Mutational analysis of a minibinder against a bacterial transposase

The target is a bacterial transposase, or possibly one domain of it.

Target sequence: MIPVPGGVKVWLATGHTDMRKGFPGLSLMVQETLKRDPMCGHLFVFRGRGGGLIKVIWHDGQGACLFTKKLERGRFIWPSAADGTVVITPGQLGYLLEGIDWRMPQKTWRPTSVG

Starting binder sequence: LVYLLELLPDISFAEARRRSRRNVRYLYEMRRKQRRREGESGPPRVRVRISRDADGDVVVEIEVN

In silico complex, binder last:
Amino acid sequence: MIPVPGGVKVWLATGHTDMRKGFPGLSLMVQETLKRDPMCGHLFVFRGRGGGLIKVIWHDGQGACLFTKKLERGRFIWPSAADGTVVITPGQLGYLLEGIDWRMPQKTWRPTSVG
Amino acid sequence: LVYLLELLPDISFAEARRRSRRNVRYLYEMRRKQRRREGESGPPRVRVRISRDADGDVVVEIEVN
Repeated sequence: MIPVPGGVKVWLATGHTDMRKGFPGLSLMVQETLKRDPMCGHLFVFRGRGGGLIKVIWHDGQGACLFTKKLERGRFIWPSAADGTVVITPGQLGYLLEGIDWRMPQKTWRPTSVG
Repeated sequence: LVYLLELLPDISFAEARRRSRRNVRYLYEMRRKQRRREGESGPPRVRVRISRDADGDVVVEIEVN
């Protein structure tokens, strides 16, 4: 992951976003829907309806950045919230971006213990 | 796929190239881990494009497959 300065927050949109949106469309969503300043230096994360595509936008003082990650298979594990956003740490974002390996506490139920 | 698009209004091409080299390092490792988990063999393929748009901003695109 690109290094994130200390004190930066990650704002996660908990619903689904039209992934045809580029930086201008996502920036508008930050302003109008999330009621935040897209230029503030914090990260804003959105996912598509299929769950395997995310986009992260931010402005780092030198310019506007749009990061995209697409999974070949599977979905990103996504938090839920009543108000449509969640703030996570940069470390939690790292776990989320590794998606395929980040499992909620679930176990394989195969009866291999029959031996 | 890992992809990064940057629009940098007040940067030289030399600085954009230095910035892109640092970013490639991080994106490459992210994609390499993903490919390993997906059972893919061989290293990720990197493509970097640095250009200037109609507004004069330097545009940096990094694609890692």

All structures and binding outcomes described here are computed predictions, not measurements.

1. If L1M+P9Q+N23W is made in the starting binder, binding is predicted to be poorer. In the binder's helix, Asn23 has no stable target contact, whereas Trp23 lies against target Ile2, Pro3, Trp58 and Phe67. Binder loop residue Gln9 also settles against target Gly63. However, the pose shifts: binder position 1 loses its backbone hydrogen bond to target Lys70, binder Tyr3 replaces Val2 against target Phe67 and Lys69, and binder Leu4 takes over the backbone bond to target Thr68. This slip in strand pairing may outweigh the added packing. The starting binder remains the working design.

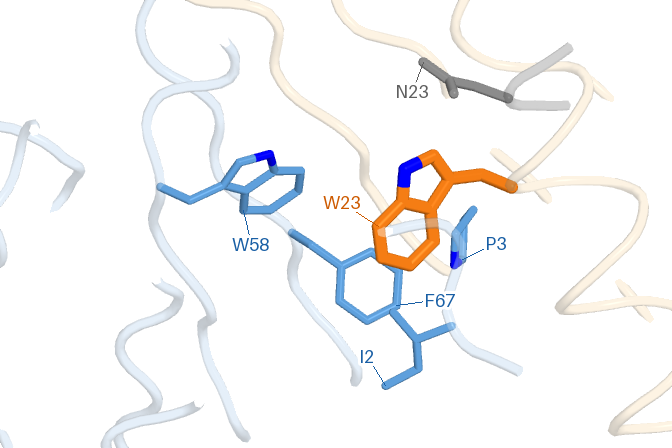
N23W is shown with target Ile2, Pro3, Trp58 and Phe67, with the old side chain in gray, the new one in orange and target residues in blue. Only one of the repeated predictions is pictured each time, with dashes for its possible hydrogen bonds; the text follows the consensus of the predictions, so the two can differ.

2. The L1G mutant is predicted to bind far less strongly than the working design. Leu1 begins the binder's first strand and forms a backbone hydrogen bond with target Lys70; with glycine there, the binder cannot be placed reliably. Glycine could form the same bond, so the cause may be its flexibility and low strand propensity.

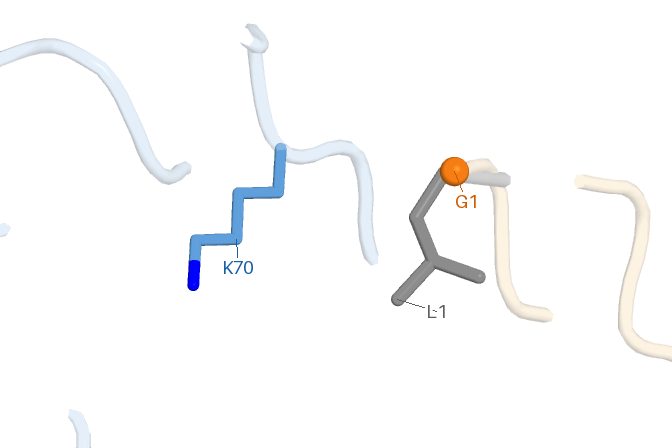
L1G is overlaid on the working design's pose beside target Lys70.

3. With L1D+Y3W+R19S in place, predicted binding falls sharply. No dependable complex emerges. In the working design, Leu1 and Tyr3 pair with the backbone of target Lys70 and Thr68, while helix residue Arg19 forms a salt bridge with target Asp60 and a hydrogen bond with target Gln62. Serine cannot supply that charge, and aspartate generally suits strands poorly, but the effects are not separated here.

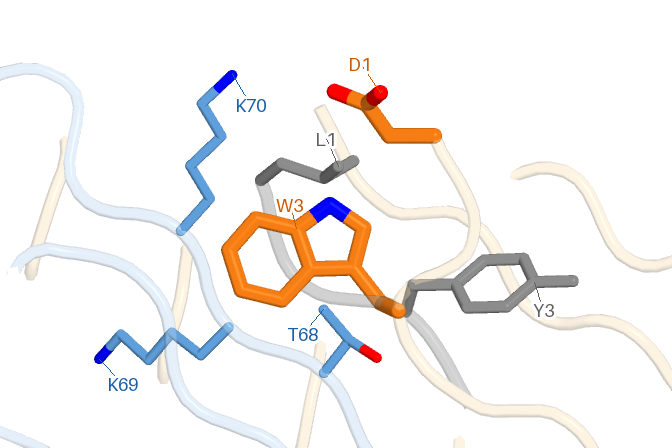
Y3W and L1D are overlaid on the working design's pose with target Thr68, Lys69 and Lys70.

4. Mutant V2L+Y3H+P44V shows greatly diminished binding in the prediction. Its position on the target is uncertain. Before mutation, binder Val2 rests against target Phe67 and Lys69, and binder Tyr3 against target Thr68. Binder loop residue Pro44 has no lasting target contact, which makes the strand mutations the likelier cause, although replacing a proline could also disturb the fold.

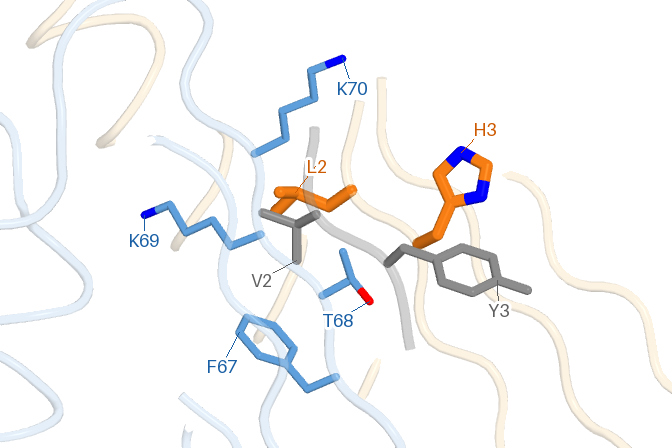
Y3H and V2L are superimposed on the working design's pose near target Phe67, Thr68, Lys69 and Lys70.

5. The predicted affinity conferred by L1G+L5N+E38R trails that of the working design by a wide margin. No reliable pose is found. Asn5 puts a polar group where binder Leu5 meets the hydrophobic target Leu66, and Arg38 replaces a glutamate that hydrogen-bonds to the backbone of target Glu72. Because L1G alone causes a large loss, this mutant says little about the other mutations.

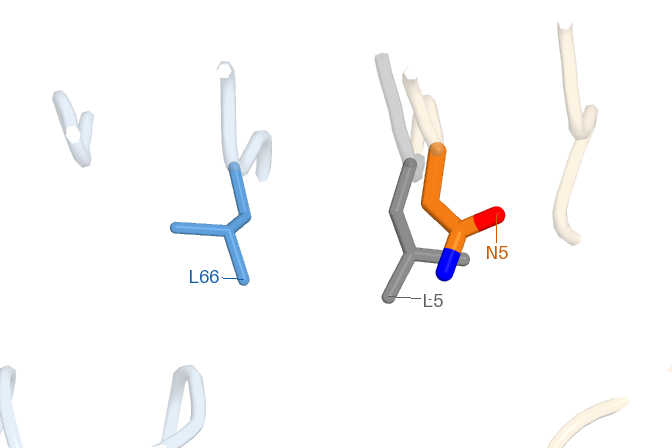
L5N is overlaid on the working design's pose next to target Leu66.

6. V2I+Y26W+E38A is expected to leave the binder holding the target more tightly. Binder Ile2 keeps valine's contacts with target Phe67 and Lys69. On the binder's helix, Trp26 covers target Met1, Ile2 and Pro3, as tyrosine does, and also reaches Phe67, while Ala38 gives up the contacts with target Glu72. The larger indole ring plausibly fills this hydrophobic patch better, though this mutant alone cannot assign the credit. It becomes the working design.

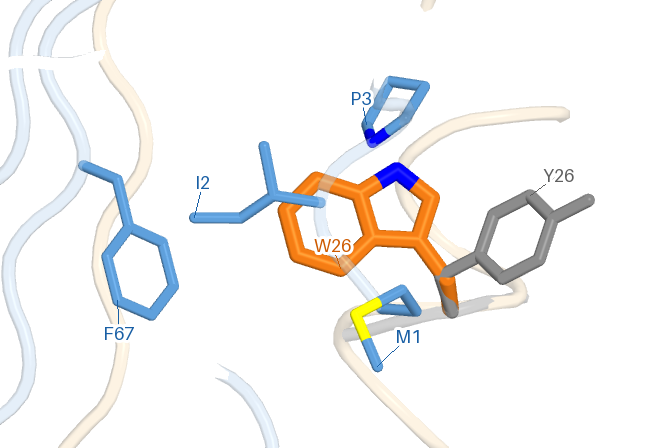
Y26W is shown with target Met1, Ile2, Pro3 and Phe67.

7. If W26F is made, binding is predicted to be much poorer. Binder Trp26 spans target Met1, Ile2, Pro3 and Phe67, whereas the Phe26 mutant has no well-defined placement. An aromatic ring alone is apparently insufficient: phenylalanine may be too small to link the target's N-terminal loop to the strand bearing Phe67.

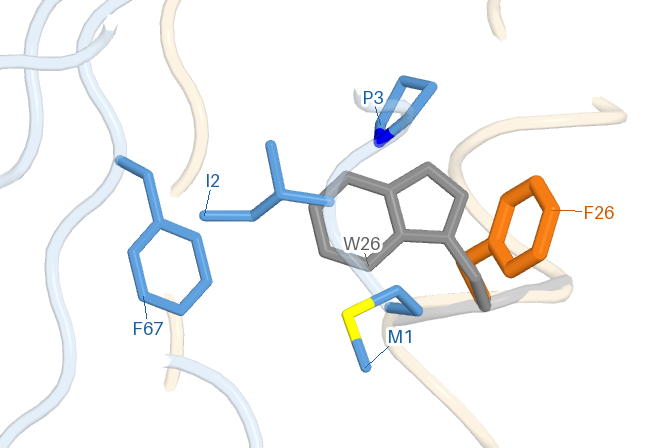
W26F is overlaid on the working design's pose among target Met1, Ile2, Pro3 and Phe67.

8. Assessed against the working design, the Y3W mutant is computed to bind far less strongly. Binder Tyr3 forms a backbone hydrogen bond with target Thr68, and the mutant yields no trustworthy complex. Tryptophan has the same backbone groups, so this contact does not explain the loss.

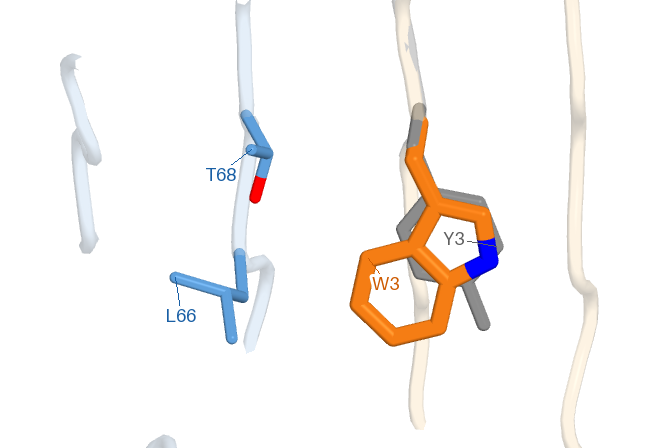
Y3W is superimposed on the working design's pose beside target Leu66 and Thr68.

9. With L5W in place, predicted binding rises. Like leucine, binder Trp5 both lies against target Leu66 and hydrogen-bonds to its backbone, but it also reaches Phe23 in a target helix. The broad aromatic side chain probably buries more hydrophobic surface while leaving the strand pairing intact. L5W is carried into the working design.

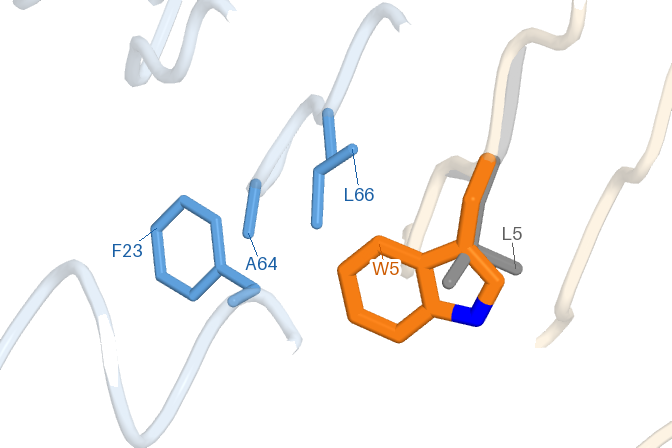
L5W is shown with target Phe23, Ala64 and Leu66.

10. For mutant L1F+Q34G+A38G, modelled binding is greatly diminished. The binder can no longer be positioned with confidence. In the working design, Leu1 and Gln34 each hydrogen-bond to the backbone of target Lys70, Gln34 also leans on target Lys69, and Ala38 only grazes target Glu72 and Arg73. The glycines remove the Gln34 side chain and may loosen the helix, but a contribution from binder Phe1 cannot be excluded.

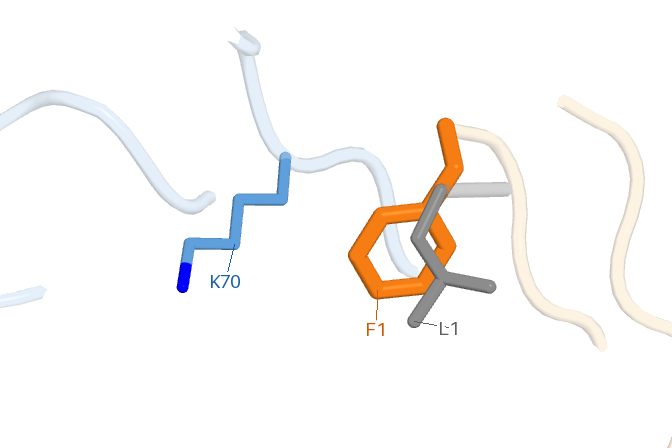
L1F is shown beside target Lys70.

11. The affinity computed for L27D falls far short of that of the working design. Binder Leu27 extends from the helix onto target Phe67, and the mutant has no reliable binding mode. Aspartate probably fails because it offers little nonpolar surface, and its charge is costly to bury against a phenyl ring.

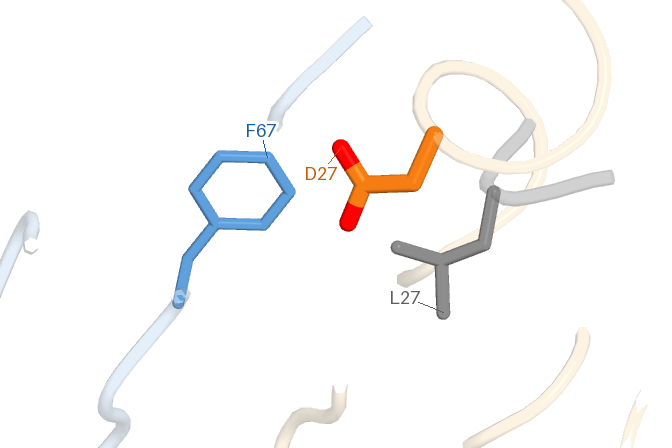
L27D is overlaid on the working design's pose next to target Phe67.

12. L7A is expected to leave the binder holding the target about as tightly. Binder Leu7 contributes a backbone hydrogen bond to target Ala64, which Ala7 retains. The leucine side chain therefore seems to add little at this point on the strand. The mutation is not carried forward.

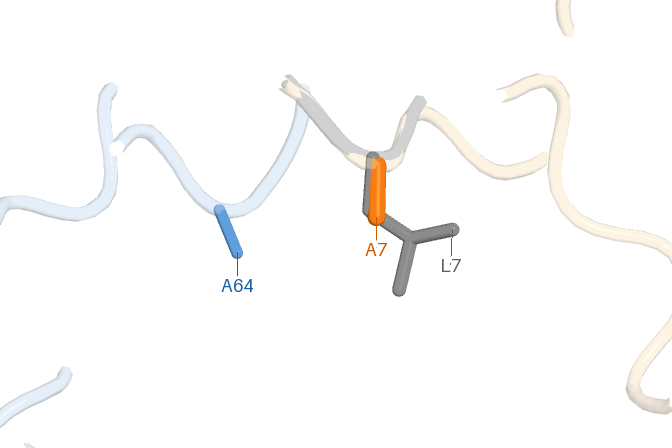
L7A is shown with target Ala64.

13. If W26F is made in the working design that now carries Trp5, binding is predicted to be poorer. Binder Phe26 only brushes target Met1 and loses tryptophan's contacts with target Ile2, Pro3 and Phe67, consistent with a need for the larger ring. The penalty is milder than in mutant 7, perhaps because Trp5 helps hold the binder in place.

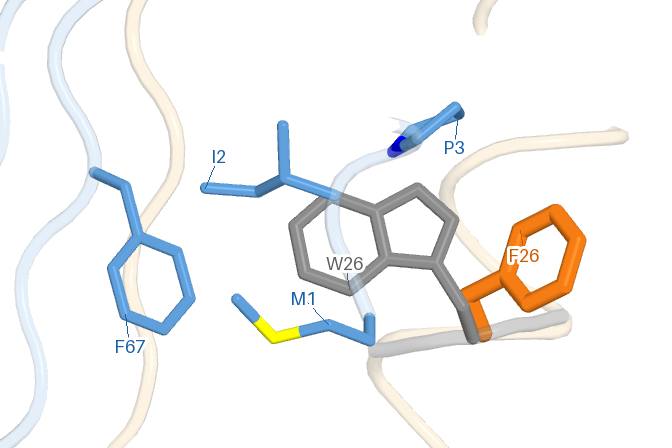
W26F is shown with target Met1, Ile2, Pro3 and Phe67.

14. The R19G mutant is predicted to bind far less strongly than the working design. Removing the binder's arginine eliminates the salt bridge to target Asp60 and the hydrogen bond to target Gln62, and binder Glu6 also loses contact with target Cys65. Arg19 appears to fasten the helix to this polar target loop, although glycine may also destabilize the helix itself.

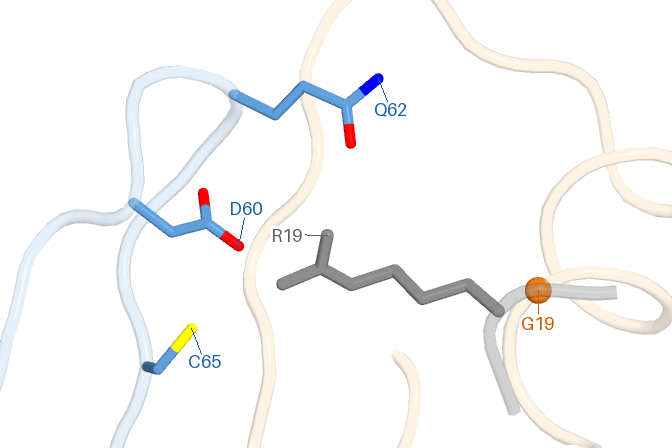
R19G is shown with target Asp60, Gln62 and Cys65.

15. With W26Y in place, predicted binding falls. Binder Tyr26 still covers target Ile2 and Pro3 but misses Met1 and Phe67, and a new contact between binder Leu27 and target Ile2 does not compensate. This reversion isolates position 26 and supports the inference that Y26W contributes to the gain in mutant 6.

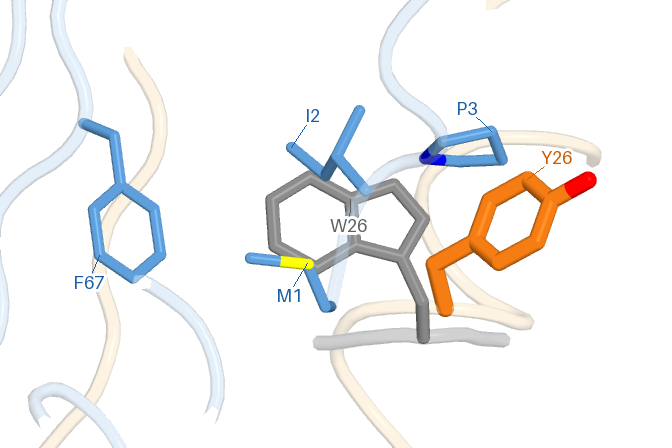
W26Y is shown with target Met1, Ile2, Pro3 and Phe67.

16. Mutant R31H has strongly diminished binding in the model. Arg31, on the binder's helix, forms a salt bridge with target Glu72; His31 instead hydrogen-bonds to target Lys69, and the binder adopts a different pose. Histidine is shorter and mostly neutral, which suggests that arginine's reach and charge help set the binder's orientation.

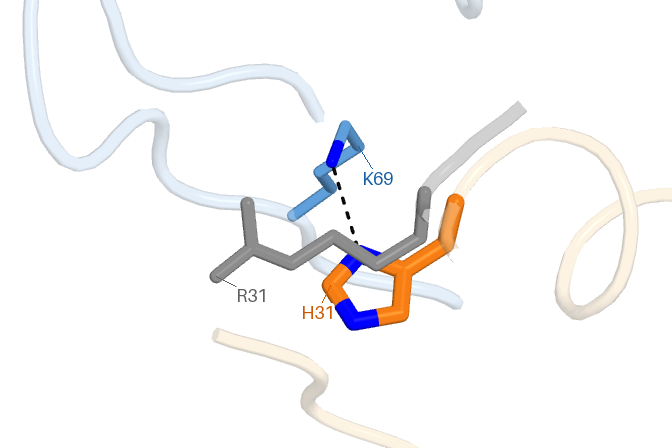
R31H is shown near target Lys69, with the working design overlaid on the mutant's pose.

17. The predicted affinity conferred by W5V trails that of the working design. Binder Val5 keeps the backbone hydrogen bond to target Leu66 and still touches target Phe23, but its side chain no longer rests on Leu66. Leucine at this position engages Leu66 without Phe23, so tryptophan's advantage probably lies in covering both at once.

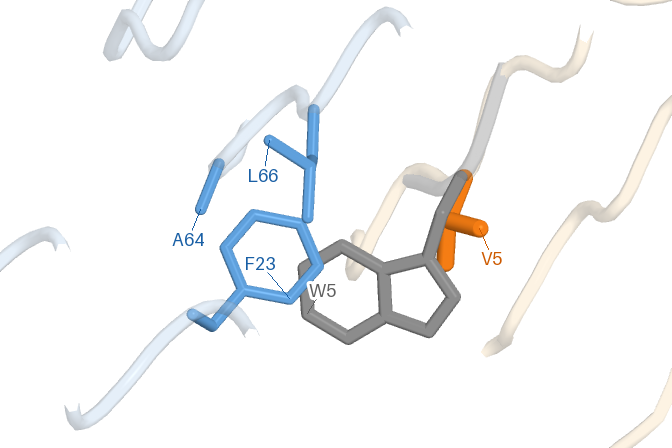
W5V is shown with target Phe23, Ala64 and Leu66.

18. I2F+W26Y+A38L is expected to leave the binder holding the target much less tightly. Binder Phe2 preserves the contacts with target Phe67 and Lys69, but Tyr26 retains only target Pro3, and Leu38 finds no steady partner. Along the binder's helix, Met30 leaves target Phe67, Lys33 loses its salt bridge to target Glu98, and Gln34 loses its hydrogen bond to target Lys70. The loss exceeds that from W26Y alone, suggesting that added bulk at position 2 or 38 also contributes.

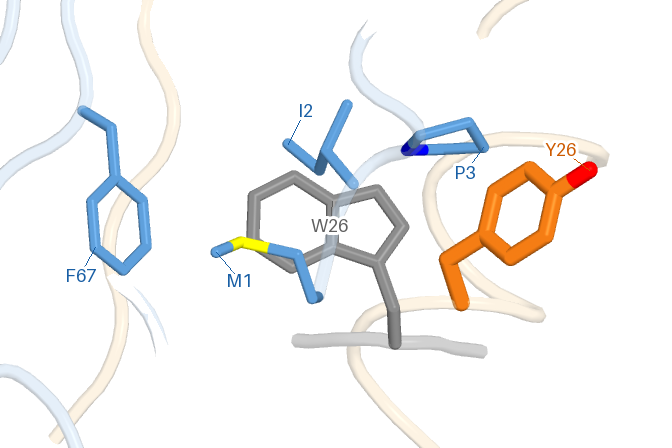
The W26Y mutation of this mutant is shown with target Met1, Ile2, Pro3 and Phe67.

19. If M30Y is made, binding is predicted to be much poorer. Binder Met30 nestles against target Met1 and Phe67. Tyr30 instead lies along target Lys69 and hydrogen-bonds to it, to Glu98 and to the backbone of Leu97. Meanwhile, binder Ile2 loses target Lys69, and binder Arg31 and Lys33 lose their salt bridges to target Glu72 and Glu98. The new hydrogen bonds seem a poor exchange for the hydrophobic packing and charge pairs they displace.

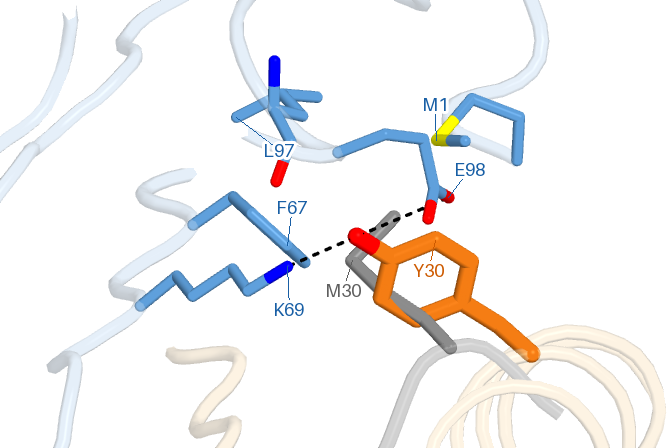
M30Y is shown with target Met1, Phe67, Lys69, Leu97 and Glu98.

The best design overall is mutant 9, which carries V2I+L5W+Y26W+E38A. It is predicted to bind far better than the starting binder, and its interface is modelled with confidence.

Final binder sequence: LIYLWELLPDISFAEARRRSRRNVRWLYEMRRKQRRRAGESGPPRVRVRISRDADGDVVVEIEVN

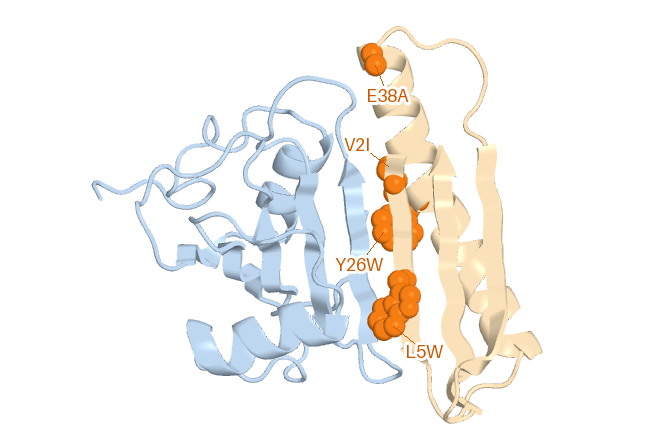
The whole final complex is shown with the target in pale blue, the binder in pale orange and the side chains that differ from the start as orange spheres.

The predictions favor a binder strand whose positions 1, 3, 5 and 7 pair through the backbone with target Lys70, Thr68, Leu66 and Ala64. Leu1 and Tyr3 are best retained, whereas position 7 tolerates alanine. Tryptophan is preferred at binder position 5, where it spans target Phe23 and Leu66, and at position 26, where it joins the target's N-terminal residues to Phe67. Nonpolar side chains at binder Ile2, Leu4, Leu27 and Met30 complete the cluster around target Phe67.

Around this core, the favored helix presents long charged or polar side chains: Arg19 for target Asp60 and Gln62, Arg31 for target Glu72 and, on less direct evidence, Lys33 for target Glu98 and Gln34 for the backbone of target Lys70. The predictions disfavor glycine at binder position 1 or 19, tryptophan at 3, smaller side chains at 5 or 26, aspartate at 27, tyrosine at 30 and histidine at 31. More generally, they disfavor new contacts gained at the expense of the existing strand pairing or salt bridges.